Designing a helical minibinder against a DUF4399 protein

The target, a DUF4399 domain-containing protein from Limnohabitans sp., posed a problem of mixed chemistry. Its site spread across strands and loops, where lysines and a glutamate lay among small hydrophobic groups and histidines. A binder had to cover the nonpolar patches without burying a charge that lacked a partner. All structures and outcomes described here were predicted by computer, and none was measured.

Target sequence: MMNISAATVLLAATGFASTALAQTGSVKLVSPIDGAMLDAPGPIQVVYEVVSGPKVDHVHLYVDGKETAVLREARGTHNLKPLSSGAHEVCIKAVTRAHVPTGLEQCNKITVQ

Starting binder: SLPEAIKAFIEFIMKKFPAMKDVIGVPKLAVENFLDKPEKTEEMLAKLKADLQEDHEDALEGTKELVEQGKVSKKDAAEIRKDLAELKKLINQL

In silico complex, binder last:
């Protein structure tokens, strides 16, 4: 007759629930960085990178929610028109050939002082 | 002016169908860049017309893509295509 001693050590599996989209590409707004404090007046150069992903064709550039450029290179720079003093948002979005957002985007908040 | 009317109509479509904002933001930007020029030549107007004709075709394809993504209903897409057909008529008048 076998005595079964079950000491069940339940190891809590700390599974993280990743809500990240299964995206195989990326966009990066290299400069200006999030939280940048920029002196006025002066040129503001956007530096960006795009790592290819499904349906990614090119990039749209937005300042304060307004589209300001269509950028067709995988990485590059773009000079903004002068921005007023205060808070601004700079976003890049990877889009399809028909200009539909792919879901790959980055927005940085900056301050011009 | 007709370029200003085209811009206003694009803005009307954007307000009615916010999901189209990024797609038709391109022709809007093209018109804005034209309107910002200190002088407007016939060569610049012809280029604007050609650019807007291409952007209109892209907007039709973008509408289809938005339906496939579930971001625009088939009912709204039918209305968007009606509005894009009207936009095409305005563009052709340039």
């Amino acid at each position: 007759m076998m005595n079964i001693s079950a000491a069940t050590v339940l190891l809590a599996a700390t599974g993280f629930a990743s809500t990240a989209l299964a995206q195989t590409g990326s966009v990066k707004l290299v400069s200006p960085i999030d939280g940048a404090m920029l002196d006025a007046p002066g040129p503001i150069q956007v530096v960006y990178e795009v790592v290819s992903g499904p349906k990614v064709d090119h990039v749209h550039l937005y300042v304060d929610g307004k589209e300001t450029a269509v950028l067709r290179e995988a990485r590059g720079t773009h000079n903004l028109k002068p921005l007023s003093s205060g808070a601004h948002e700079v976003c890049i979005k990877a889009v399809t050939r028909a200009h539909v957002p792919t879901g790959l985007e980055q927005c940085n908040k900056i301050t011009v002082q | 002016s007709l370029p200003e009317a085209i811009k206003a109509f694009i803005e009307f479509i954007m307000k009615k169908f916010p999901a189209m904002k990024d797609v038709i933001g391109v022709p809007k930007l093209a018109v804005e860049n034209f309107l910002d020029k200190p002088e407007k030549t016939e060569e610049m107007l012809a280029k604007l017309k050609a650019d807007l004709q291409e952007d209109h075709e892209d907007a039709l394809e973008g509408t289809k893509e938005l339906v496939e993504q579930g971001k625009v209903s088939k009912k709204d897409a039918a209305e968007i295509r009606k509005d894009l057909a009207e936009l095409k008529k305005l563009i052709n008048q340039l």

In the starting model, the binder's second helix ran along the strands. Its K21 hydrogen-bonded to the backbone of target G65, its L29 rested on target E67, T68 and A69, and its D22, E32 and D36 formed salt bridges with target K93, K66 and K81, respectively. Binder V23 and V26 joined the third helix around the target loop from A98 to P101. Each mutant was built from the best design so far, and all changes were made in the binder.

The first mutant combined E65D and L66Y, both in the third helix, and predicted binding got much worse. Binder E65 had hydrogen-bonded to target T96 and, with binder L66, lain against target V100. The mutant could not be placed reliably on the target. Aspartate may have been too short, or tyrosine too bulky.

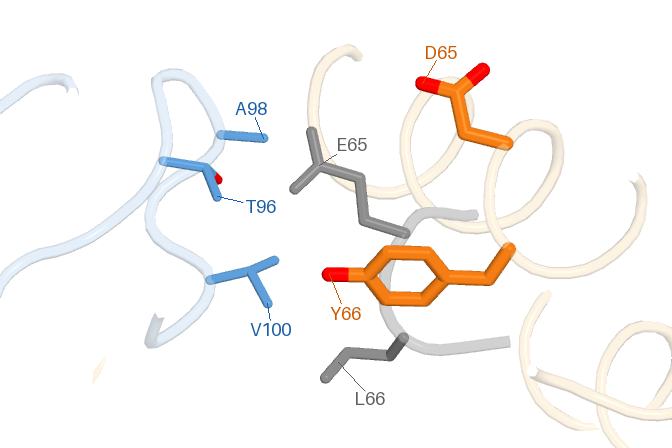
L66Y and E65D overlaid on the earlier pose near target T96, A98 and V100, with old side chains gray, new ones orange and target residues blue. The close-ups each come from a single predicted structure, whose polar contacts are dashed; the text goes by what most predictions agree on, which may be fewer bonds.

With D22Y and E61M in place, modelled binding was far weaker than for the best design so far. Binder D22 had hydrogen-bonded to target Y62 and touched P101 as well as pairing with K93, while binder E61 had leaned on target A98. No dependable complex emerged. Tyrosine cannot form a salt bridge, a plausible cost, although the methionine may also have contributed.

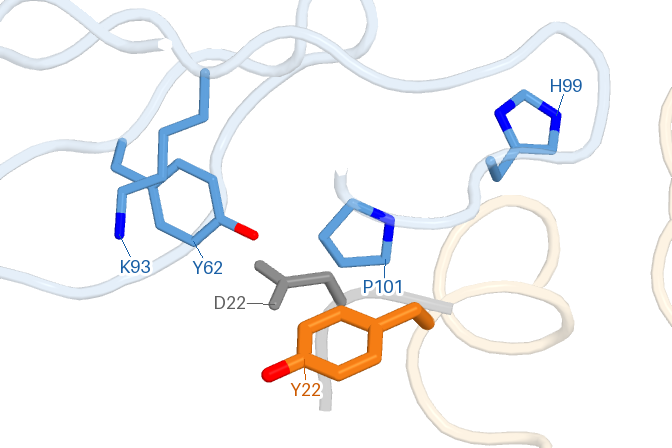
D22Y with target Y62, K93, H99 and P101.

With L29A and D36Q, the binder likely ranked far below the best design so far. Alanine only grazed target E67, where leucine had covered the strand through A69, and glutamine kept just a faint contact with target K81. The second helix thus gave up nonpolar coverage and a charge pair together, and either loss could have mattered.

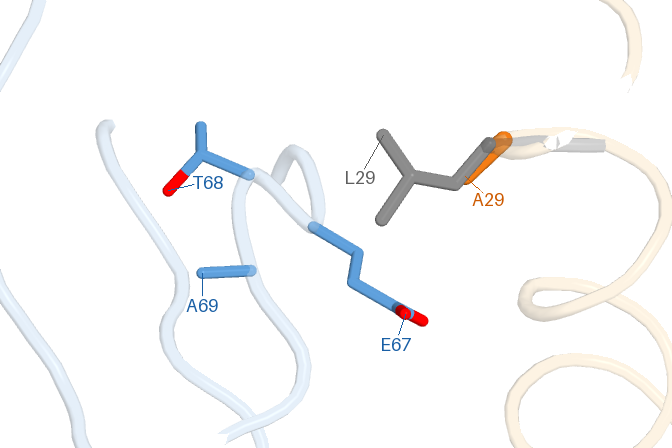
L29A with target E67, T68 and A69.

Predicted affinity after E32K and L66R stood far below that of the best design so far. The model found no convincing arrangement of the two proteins. A lysine now replaced the partner of target K66, and a charged arginine replaced the leucine on target V100, so repulsion and the cost of burying charge were both possible causes.

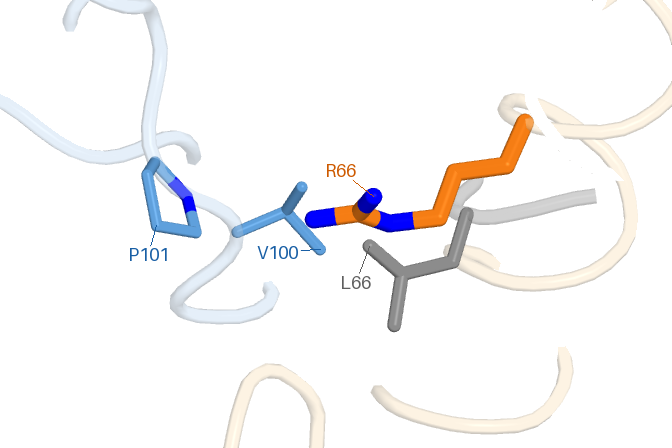
L66R overlaid on the earlier pose near target V100 and P101.

When it came to G25K and E61F, computed binding fell sharply. Binder G25, in the second helix, had just brushed target E67. A lysine might have paired with that glutamate, but the mutant's position was left unresolved. Perhaps the helix lay too close to admit a long side chain, or the phenylalanine fitted poorly beside target A98.

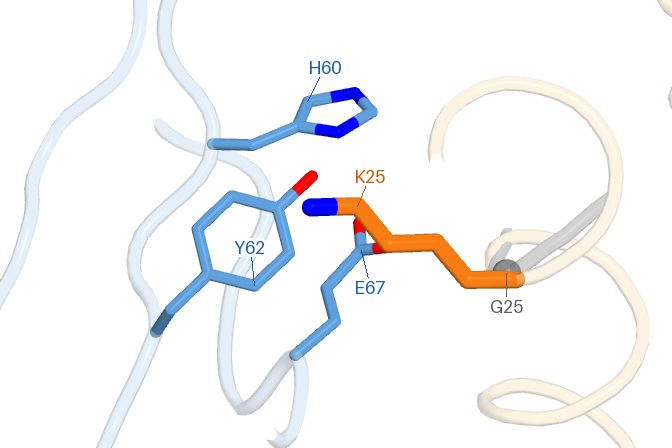
G25K overlaid on the earlier pose near target H60, Y62 and E67.

With V23A and L29P in place, predicted binding was much weaker, and no binding mode could be trusted. Alanine offered less surface than valine for covering target V100. Proline removed the leucine from the target strand and, having no backbone amide hydrogen, may have distorted the second helix too.

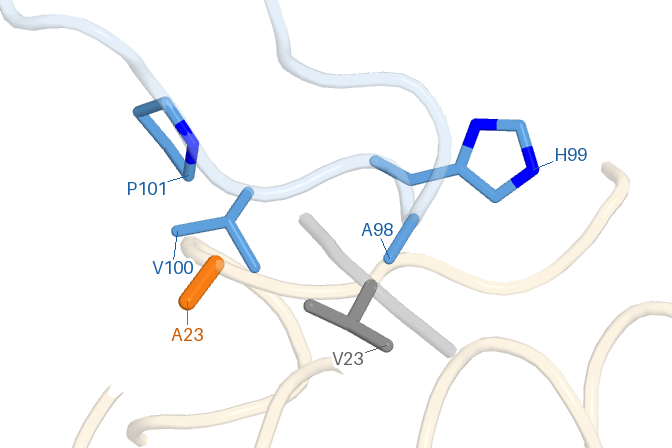
V23A overlaid on the earlier pose near target A98, H99, V100 and P101.

With L29D and E32R, the binder was expected to rank well below the best design so far. Its placement was again uncertain. On the earlier geometry, aspartate would sit near target E67 and arginine near target K66, so each change risked bringing like charges together.

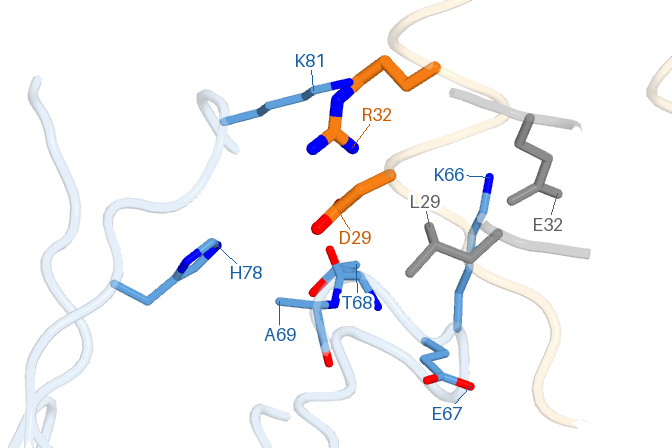
L29D and E32R overlaid on the earlier pose near target K66, E67, T68, A69 and K81.

Modelled affinity after V23L and G62Y stood far lower. Binder G62, in the third helix, had lightly touched target A98 and V100, and binder V23 had also met V100. Both replacements added bulk around the same loop, so crowding was a reasonable inference, though there was no credible complex in which to check it.

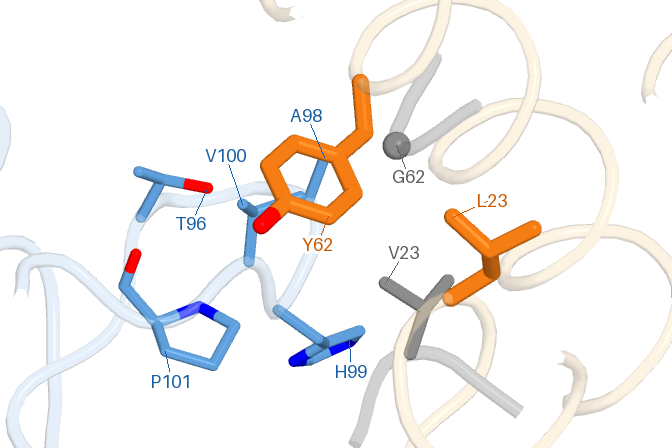
V23L and G62Y overlaid on the earlier pose near target T96 and A98 through P101.

For L29K and G62Q, predicted binding got much worse, with no well-defined fit to the target. Lysine brought charge to the strand patch that leucine had covered, and any attraction to target E67 was evidently not enough to preserve the complex. Glutamine may separately have been too large for the space beside target A98.

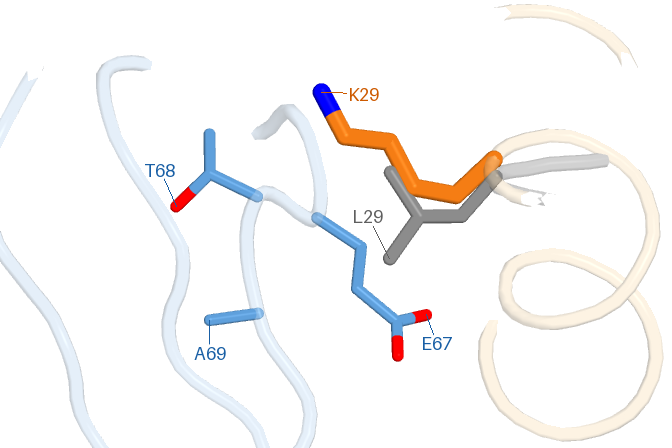
L29K overlaid on the earlier pose near target E67, T68 and A69.

With M14K and L29R in place, computed binding was far weaker, and the model could not settle on a complex. Binder M14, in the first helix, had no consistent contact with the target, so any effect there was probably indirect. Every replacement of binder L29 had now accompanied a large predicted loss, suggesting a need for leucine's nonpolar bulk, although none was tested alone.

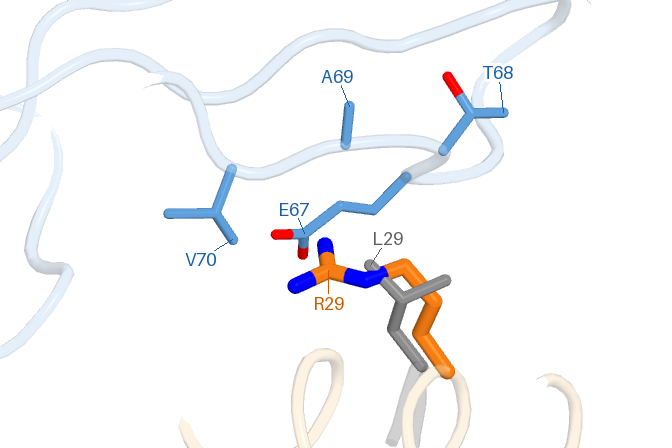
L29R overlaid on the earlier pose near target E67, T68, A69 and V70.

With M14K and V26E, the binder likely ranked far lower. Binder V26 had rested against target H99, and the mutant had no reliable bound structure. A glutamate there may have been shielded from water without a good partner. Since M14K appeared in both this mutant and the previous one, damage to the binder's own fold was another possibility.

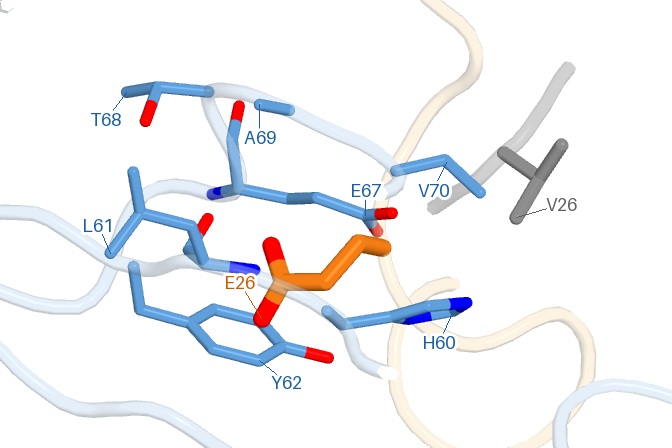
V26E overlaid on the earlier pose near target H60, Y62, E67 and V70.

Predicted affinity after F12K and K28E stood above that of the best design so far. Position 12, in the first helix, stayed clear of the target with either side chain. Binder K28, in the second, had also made no lasting contact, but the glutamate came within grazing distance of target K66. Reversing the charge near that lysine may have helped, though so light a contact could not establish the cause. Both changes were carried forward.

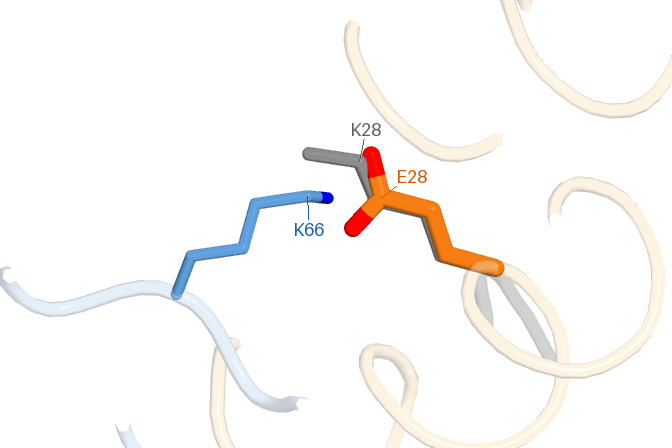
K28E with target K66.

When it came to E28K and E32D, modelled binding got worse. The restored lysine still brushed target K66, now with a like charge, while the aspartate lost the salt bridge that binder E32 had made to it. Aspartate is one methylene shorter than glutamate, so this part of the site seemed to need reach as well as negative charge.

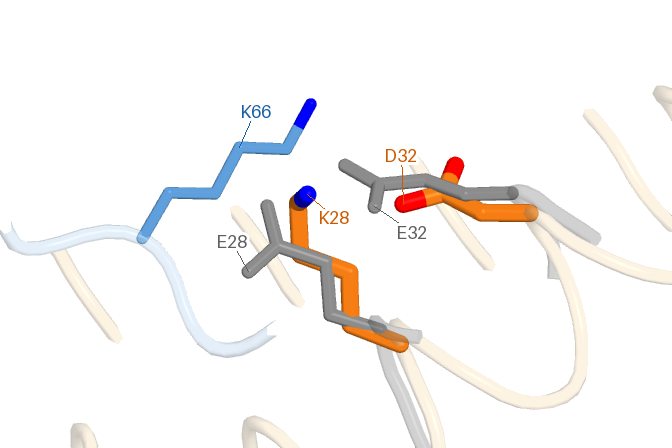
E28K and E32D with target K66.

With D22E and E32Y in place, predicted binding was far weaker than for the best design so far. The glutamate still lay against target Y62 and P101, but lacked the aspartate's hydrogen bond to Y62 and salt bridge to K93. The tyrosine gave up target K66 and only skimmed K81. Losing polar partners in both places probably explained the drop.

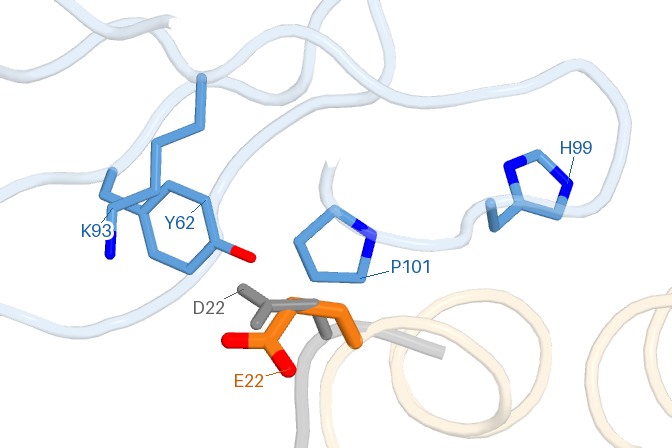
D22E with target Y62, K93, H99 and P101.

With V23T and L66M, the binder likely ranked alongside the best design so far. Threonine, similar to valine in shape, traded contact with target V100 for contact with H99 and a hydrogen bond to its backbone. Methionine stayed on V100 as leucine had. New hydrogen bonds also joined the backbone of binder D22 to target H60, and binder K71 to the backbone of target P101. These brought no clear net gain, perhaps because polar groups must shed water to pair, and the changes were not kept.

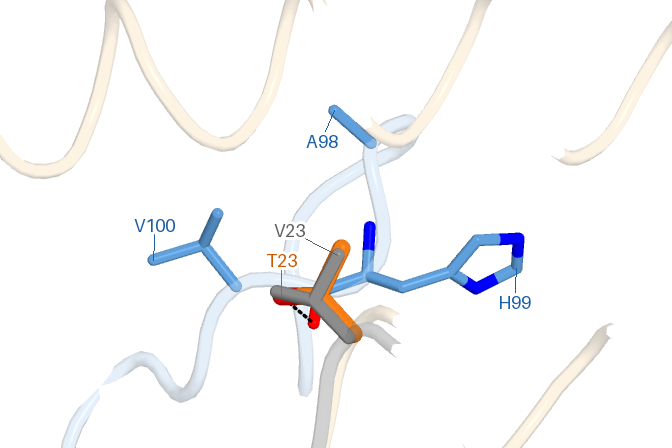
V23T with target A98, H99 and V100.

Computed affinity after D22E and E61D stood below that of the best design so far. This time the glutamate at 22 kept target K93 and P101, but again missed the hydrogen bond to target Y62. The shortened side chain at 61 scarcely reached target A98. Both changes conserved charge, which pointed to side-chain length as the likely difficulty.

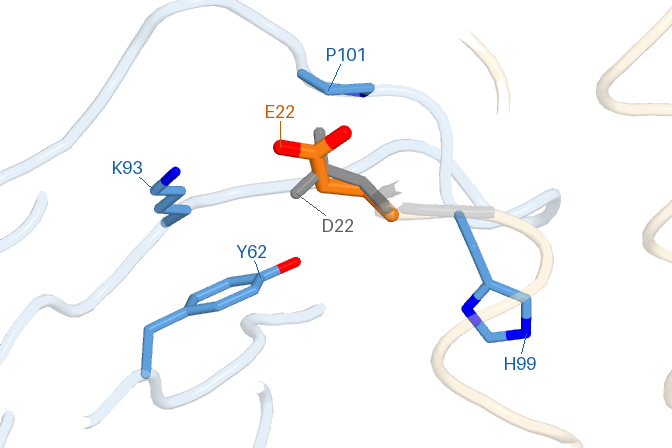
D22E with target Y62, K93, H99 and P101.

For I24M and G62A, predicted binding got better. Neither isoleucine nor methionine at 24, in the second helix, held a contact with the target. Alanine at 62 settled against target A98, which glycine had only brushed. A methyl group may have filled a gap too small for tyrosine or glutamine, and alanine also favors helices more than glycine does. An indirect contribution from I24M could not be excluded, and both changes were carried forward.

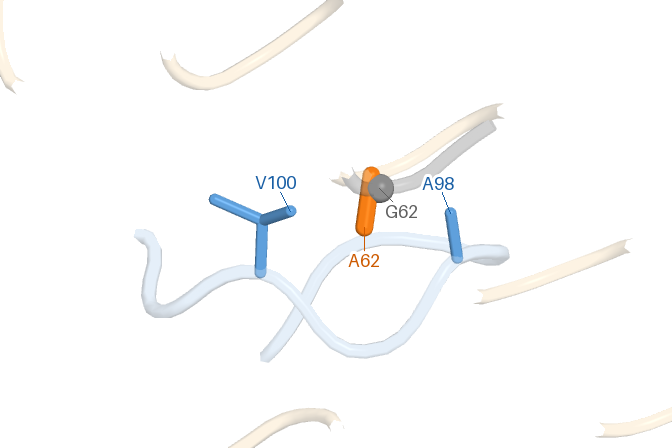
G62A with target A98 and V100.

With E39G and E65M in place, modelled binding was weaker than for the best design so far. Binder position 39 lay in a loop and did not engage the target before or after. Methionine at 65 covered target T96 and V100 but lost the hydrogen bond to T96. Contact with target A98 also passed from binder A62 to binder D58. Nonpolar contact apparently did not replace the hydrogen bond, though glycine may also have loosened the binder's loop.

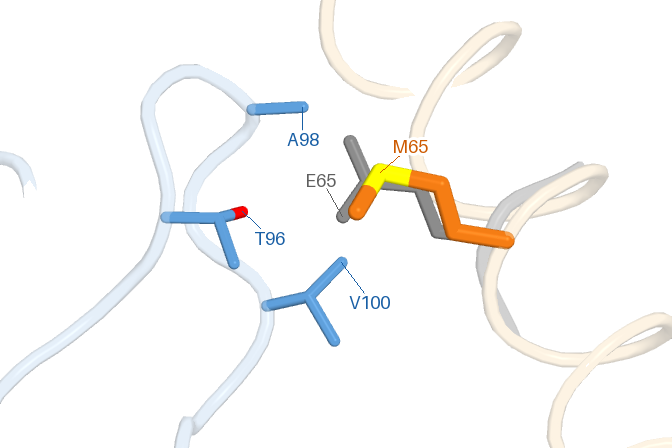
E65M with target T96, A98 and V100.

With G25D and E65D, the binder likely ranked far below the best design so far. The aspartate at 25 pressed against target E67, bringing negative charges together. The one at 65 lost target T96 and only skimmed A98 and V100. Also gone were a salt bridge from binder E28 to target K66 and a hydrogen bond from binder D58 to target H99, both present in the best design so far. The disturbance therefore appeared to extend along both helices.

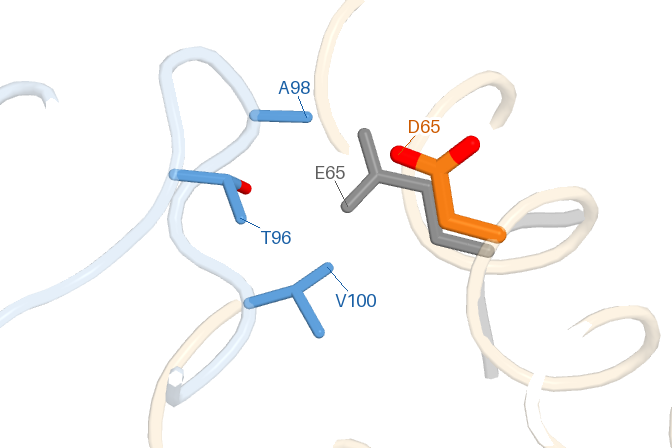
E65D with target T96, A98 and V100.

The best design overall carried F12K, I24M, K28E and G62A. It was predicted to bind better than the starting design, and its interface was modelled with confidence.

Final binder: SLPEAIKAFIEKIMKKFPAMKDVMGVPELAVENFLDKPEKTEEMLAKLKADLQEDHEDALEATKELVEQGKVSKKDAAEIRKDLAELKKLINQL

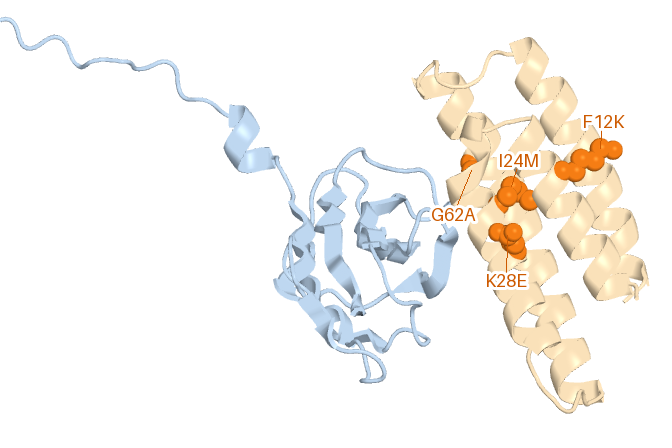
The whole final complex, with the target pale blue, the binder pale orange and side chains that differ from the start as orange spheres.

The predictions favored acidic side chains of suitable length opposite the target's lysines. On the binder, that meant aspartate at 22 for target K93 and Y62, glutamates at 28 and 32 for target K66, and aspartate at 36 for target K81. They also favored keeping binder E65 for its hydrogen bond to target T96, E61 against target A98, and D58, which was never varied, against target H99.

Among these polar contacts, the preferred side chains were nonpolar and modest in size: binder L29 on target T68 and A69, V26 on V70 and H99, V23 and L66 on V100, and A62 on A98. Threonine at 23 and methionine at 66 were tolerated together. Because changes always came in pairs, each single preference remained an inference. Taken together, the predictions argued against like charges near target K66 or E67, charged groups in place of the nonpolar contacts, shortening the glutamates at 32, 61 and 65, and large side chains at binder positions 25 and 62.